Side-chain variants of a nanobody against a PadR-domain protein

The starting design is a 118-residue nanobody modelled against a patch of helix, strand and loop on an Actinomycetes protein that contains a PadR transcription regulator N-terminal domain. Nothing here is tested in an assay, and all structures and effects on binding are predictions.

Target sequence: MTRAAFFVLTALADQPRHGYGILRETEELSGGEVQLRVGTLYGVLDRLTADGLIVLDREEVQQGRLRRYYRLTDDGVAALDAEAERMAAGAGAAKRRIAEGRRVRPAAEGPAGLEPPTAPGLAGGYA

Starting design: EVQLLESGGGEVQPGGSLRLSCAASGFTISSYAMHWYRQAPGKQREWVSTILKKGRTNYAESVKGRFTISRDNAKNTLYLQMSSLRAEDTAVYYCARILSKEGGNHVWGQGTLVTVKP

Structure prediction before any mutation:
Amino acid sequence: MTRAAFFVLTALADQPRHGYGILRETEELSGGEVQLRVGTLYGVLDRLTADGLIVLDREEVQQGRLRRYYRLTDDGVAALDAEAERMAAGAGAAKRRIAEGRRVRPAAEGPAGLEPPTAPGLAGGYA
Amino acid sequence: EVQLLESGGGEVQPGGSLRLSCAASGFTISSYAMHWYRQAPGKQREWVSTILKKGRTNYAESVKGRFTISRDNAKNTLYLQMSSLRAEDTAVYYCARILSKEGGNHVWGQGTLVTVKP
């Protein structure tokens, strides 16, 4: 699942939304990291529709303008939930590996350990 | 020319069954996700069911367990088998090929009326 697809599905998880609403929610949910152009959004929506993860919920015509609302299917909810679980597990593994690395290898220059210069001969002169 | 033509609508009693058909022309139905929608009088058109290119199906909660979408690729025809019909299922039913682009190449049929008598 692409990052764009993940945030589009997340944007639709709480309610059906139209194209502009999806763009705005995707940007907010990703902290600005995912900023889709309109053409790219509709490409993602086409792919998600073809995969059965979303459907056109309804269409409204207002002042000659067609507004299309999209919603998740049951398959879309399941796919989003599975991906969220994988991301959570991966994040947990990354944090555990970082913690394990600090225990095995001393943090010579940690952010909280801005140490004064050491005496001559002690620096990372290994041999 | 791309066209969809629904048929099989009619009047039924509550608890009854109907099978709707949608004959497609101008394109191969198995190359697209195909959908059923319905519109009750005075209401917005709402999604009912989808069949994907590979045959996986999805349903709106209101029809799950009662309606079955299927297709016959040799006849280029989409079906909706409706059972345990209720008064709230009264609507014009449309088959559709949906694309997400606004003003895109959506194809709608003309609709077929299903009336569930009280």

Residues are numbered sequentially along each chain, not by an antibody scheme. The binder's framework supplies much of the interface: Tyr37 packs against target Leu56 and hydrogen bonds to its backbone, Trp47 lies on target Val55, Arg71 and Thr73, and Lys64 forms a salt bridge with target Asp74. CDR2 meets the target around Gly52 and Asp75, while CDR3 reaches the helix bearing Tyr42, Leu45 and Asp46. Each variant is compared with its parent, the best design up to that point.

Mutating binder threonine 50 to valine makes predicted binding deteriorate sharply. This CDR2 threonine only grazes target Val55, yet the variant has no reliable pose. Valine is similar in size but lacks the hydroxyl, which may serve a structural role that the contacts do not reveal.

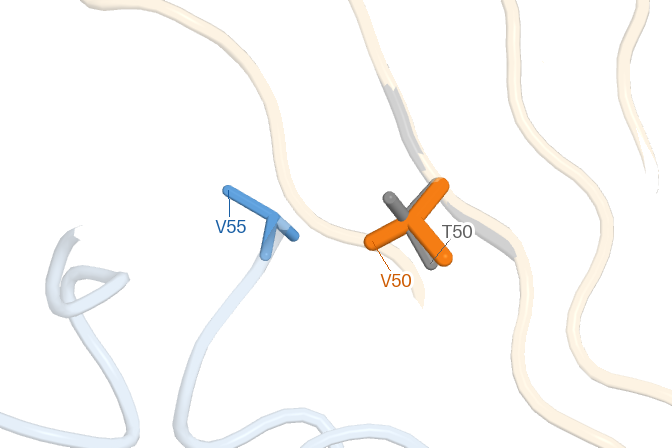
Threonine 50 to valine, overlaid on the parent's pose, with the old side chain gray, the new one orange and target Val55 blue. Throughout, dashed lines are the polar contacts of just the one model drawn; the description keeps to bonds found in a majority of the models.

Changing binder asparagine 58 to threonine gives a much worse predicted binder. Asn58, in CDR2, rests against target Thr73 and hydrogen bonds to target Asp75, whereas the variant cannot be placed with confidence. The shorter, branched threonine may be unable to reach the carboxylate.

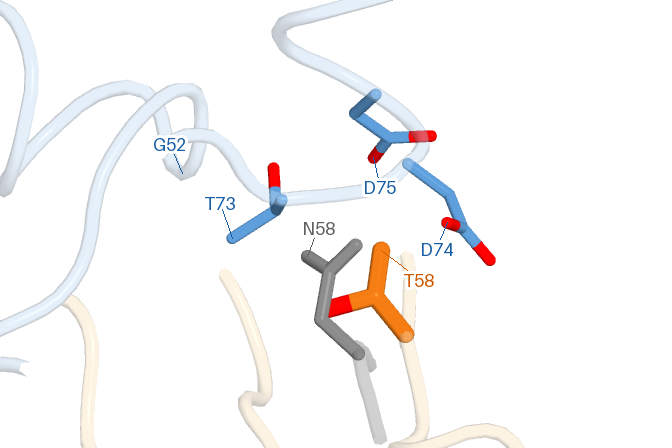
Asparagine 58 to threonine, with target Gly52, Thr73, Asp74 and Asp75.

According to the model, binder histidine 35 to tyrosine likely diminishes binding greatly. His35, in CDR1, makes only marginal contact with target Val55, and no dependable pose emerges with tyrosine. The larger ring may not fit the available space.

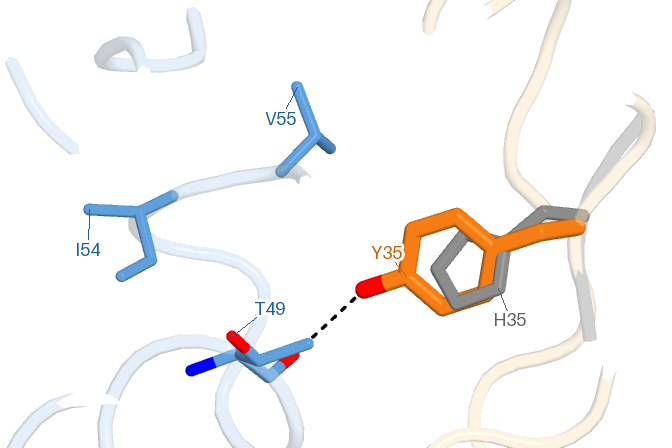
Histidine 35 to tyrosine, with target Thr49, Ile54 and Val55.

Binder asparagine 58 to aspartate is expected to weaken binding severely, and leaves the pose uncertain. Aspartate keeps the shape of asparagine but cannot donate its hydrogen bond to target Asp75. The added negative charge probably also repels that residue.

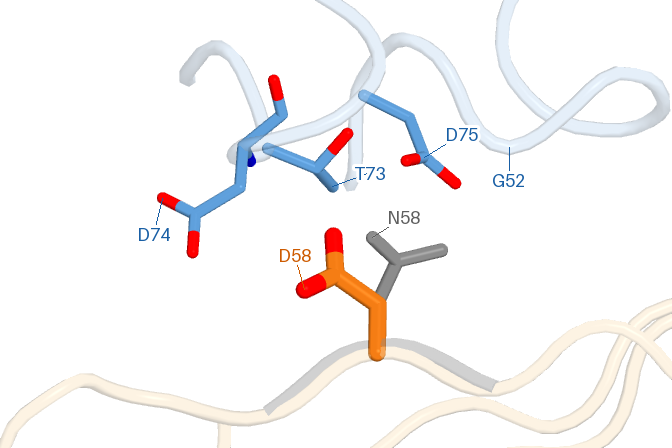
Asparagine 58 to aspartate, overlaid on the parent's pose, with target Gly52, Thr73, Asp74 and Asp75.

With serine 100 changed to isoleucine, the binder is a far stronger predicted hit than the parent. Ser100, in CDR3, touches target Leu45, Asp46 and Tyr70 and hydrogen bonds to the latter two. Isoleucine gives up those bonds and packs against target Leu45, Thr49 and Tyr70, suggesting that this patch between helix and strand rewards buried nonpolar surface. The variant becomes the parent.

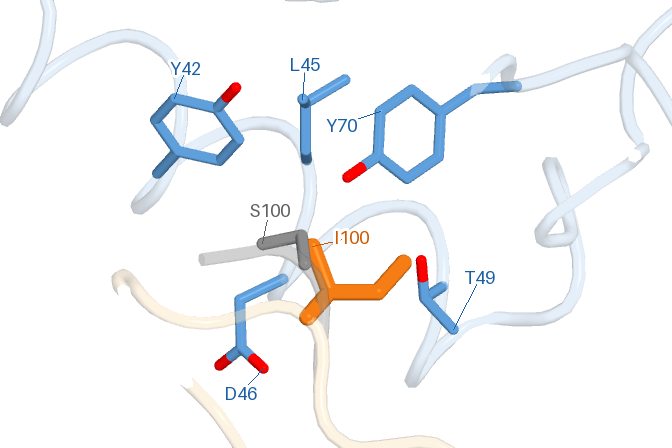
Serine 100 to isoleucine, with target Tyr42, Leu45, Asp46, Thr49 and Tyr70.

For binder lysine 101 to serine, the result is that predicted binding deteriorates. Lys101, in CDR3, lies against target Asp46. Serine hydrogen bonds to that residue instead, and binder Ile100 gains a backbone hydrogen bond to it. These bonds apparently do not make up for losing the long, positively charged side chain beside an acidic residue.

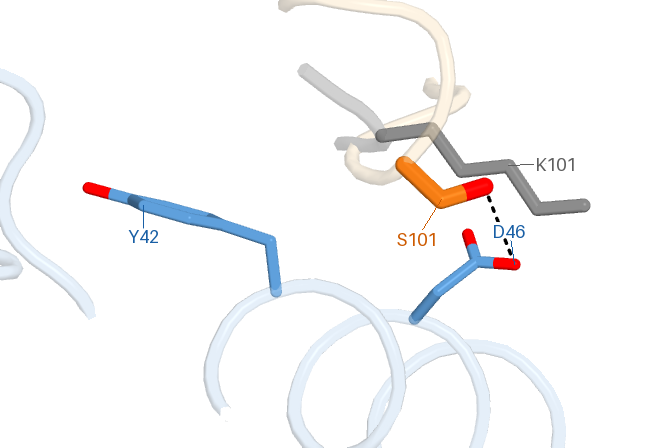
Lysine 101 to serine, with target Tyr42 and Asp46.

Binder threonine 50 to asparagine yields a far worse binder in the model. The light contact with target Val55 gives way to an unresolved pose. Since both a polar and a nonpolar replacement fare badly, the position may need threonine's combination of compact branching and a hydroxyl.

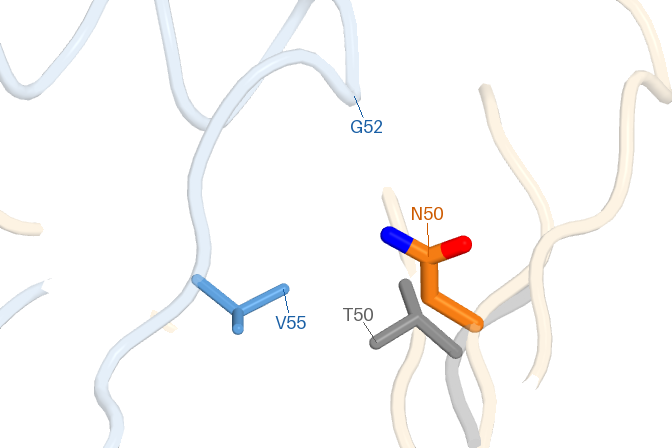
Threonine 50 to asparagine, with target Gly52 and Val55.

The model indicates that binder isoleucine 100 to tyrosine likely causes a large loss of binding. Isoleucine fits against target Leu45, Thr49 and Tyr70, but the tyrosine variant finds no convincing placement. The site seems to accept a medium aliphatic group much more readily than a long, rigid phenol.

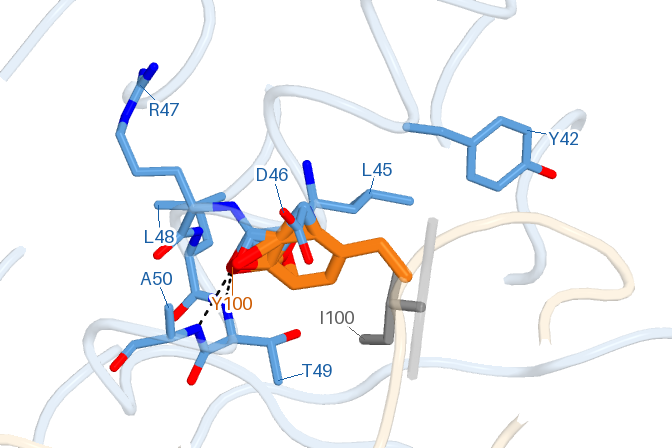
Isoleucine 100 to tyrosine, with target residues including Tyr42, Leu45, Asp46 and Thr49.

Binder histidine 106 to threonine is expected to improve binding. His106, in CDR3, both packs against and hydrogen bonds to target Arg68, while threonine keeps only the bond. A smaller polar residue may be easier to accommodate, although the contacts alone do not explain the gain. The mutation is carried forward alongside Ile100.

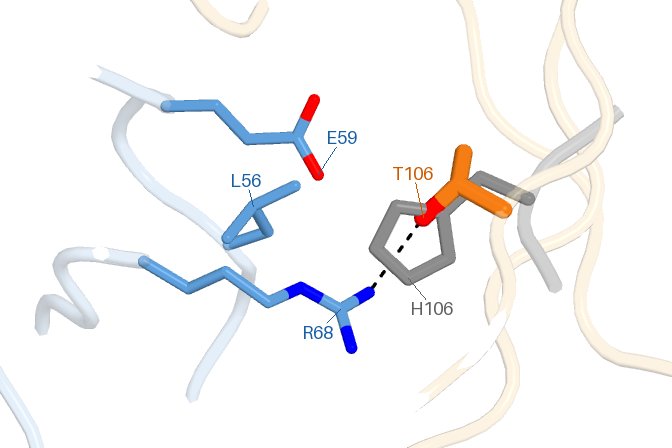
Histidine 106 to threonine, with target Leu56, Glu59 and Arg68.

The binder carrying lysine 101 to glycine is a weaker predicted hit than the parent. In this parent, Lys101 only brushes target Tyr42 and Arg68. Gly101 and its neighbour Ile100 gain backbone hydrogen bonds to target Asp46, and binder Leu52 gains contact with target Asp51. However, Ile100 loses its packing against target Thr49, and binder Thr106 loses its bond to target Arg68. As with serine, removing the lysine may let the loop settle less favorably.

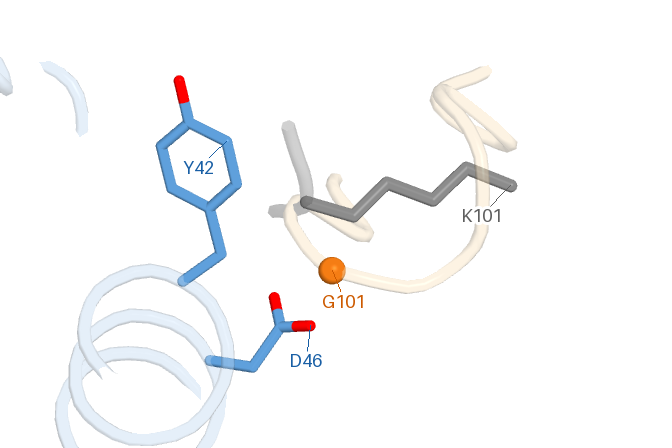
Lysine 101 to glycine, with target Tyr42 and Asp46.

When binder asparagine 58 to aspartate is made in the current parent, predicted binding again deteriorates sharply. Asn58 still contacts target Thr73 and Asp75, and the aspartate variant has no trustworthy pose. The CDR3 mutations evidently do not offset the likely charge repulsion.

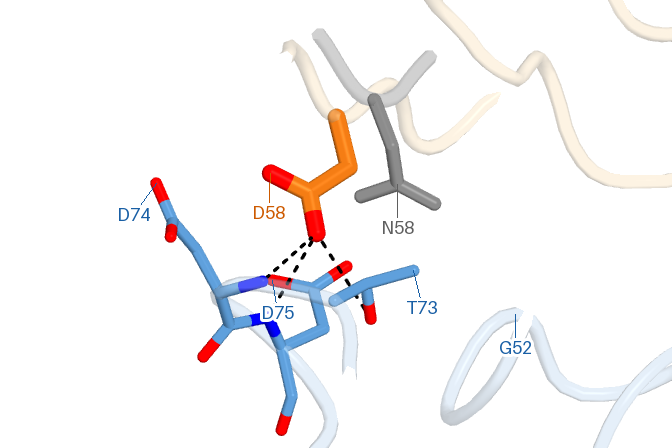
Asparagine 58 to aspartate, with target Gly52, Thr73, Asp74 and Asp75.

Mutating binder leucine 52 to threonine produces a better predicted binder. Leu52, in CDR2, sits against target Gly52, whereas threonine only skims target Ala50, Asp51 and Gly52. Elsewhere, binder Asn58 gains packing against target Asp75 and a hydrogen bond to its backbone, and binder Ile100 gains a backbone hydrogen bond to target Asp46. The smaller residue may let the surrounding interface seat more closely. This variant becomes the parent.

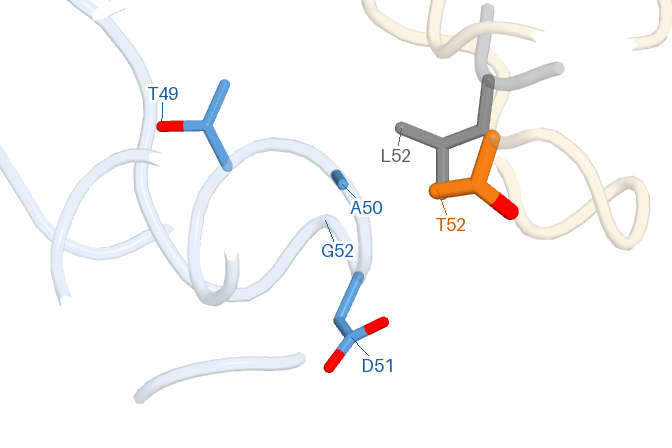
Leucine 52 to threonine, with target Thr49, Ala50, Asp51 and Gly52.

By the model's account, binder asparagine 58 to arginine likely diminishes binding by a wide margin. Arginine contacts target Gly52 and forms a salt bridge with target Asp75, and binder Thr52 now packs against target Asp51. Lost are the asparagine's packing against target Thr73 and its hydrogen bonds, including those to the backbones of target Gly52 and Asp75. Complementary charge appears to be a poor substitute for a well-placed amide.

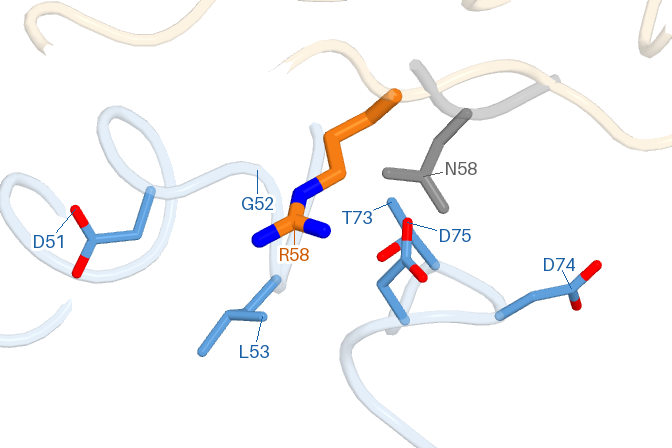
Asparagine 58 to arginine, with target residues including Asp51, Gly52, Thr73 and Asp75.

Binder leucine 99 to phenylalanine is expected to leave binding about as it is. Leu99, in CDR3, scarcely reaches target Asp46. Phe99 makes a backbone hydrogen bond to target Arg68 and binder Lys101 gains one to target Asp46, but binder Ile100 loses contact with target Thr49. These changes may cancel, and the parent is retained.

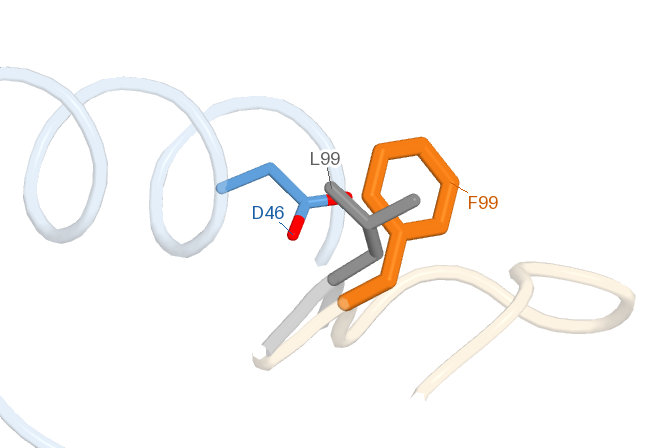
Leucine 99 to phenylalanine, with target Asp46.

With glutamate 102 changed to glutamine, the binder is predicted to be comparable to the parent. Neither residue holds a steady target contact at this CDR3 position, which probably explains why removing the charge matters little. The mutation is not carried forward.

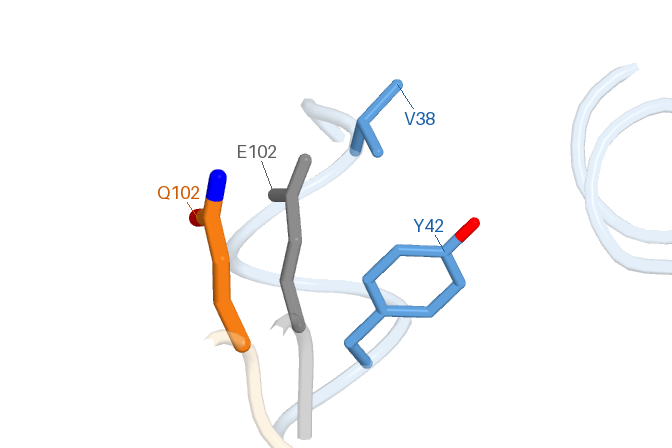
Glutamate 102 to glutamine, with target Val38 and Tyr42.

The highest-ranked design combines serine 100 to isoleucine, histidine 106 to threonine and leucine 52 to threonine. It is predicted to bind far better than the starting design, and its interface is modelled with confidence.

Final design: EVQLLESGGGEVQPGGSLRLSCAASGFTISSYAMHWYRQAPGKQREWVSTITKKGRTNYAESVKGRFTISRDNAKNTLYLQMSSLRAEDTAVYYCARILIKEGGNTVWGQGTLVTVKP

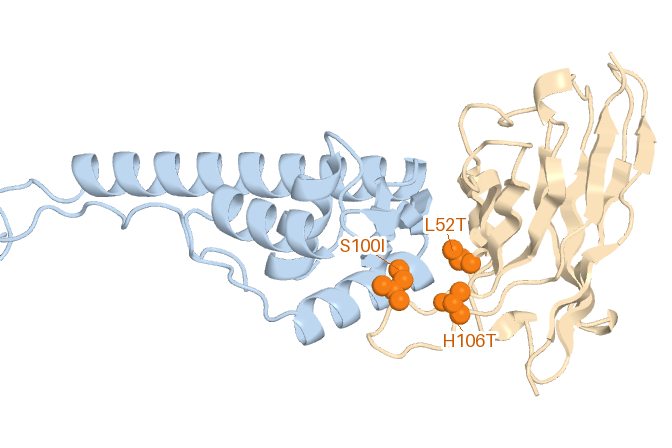
The final complex, with the target pale blue, the binder pale orange and the side chains that differ from the start as orange spheres.

The predictions favor a binder that combines nonpolar packing with precise polar contacts. Binder Tyr37, Trp47 and Ile98 cover the target strands around Val55 and Leu56, while binder Arg56 and Lys64 pair with target Asp75 and Asp74, respectively, although no variant tests these positions. Among the binder positions varied, the model prefers aliphatic isoleucine at 100, against target Leu45, Thr49 and Tyr70, and the neutral amide of asparagine at 58, beside target Asp75. It also favors compact threonines at binder positions 52 and 106, and retaining Lys101, His35 and Thr50. Positions 99 and 102 tolerate the replacements tried. The binder changes to avoid are tyrosine at 35 or 100, valine or asparagine at 50, threonine or either charge at 58, and very small residues at 101, even where they add hydrogen bonds.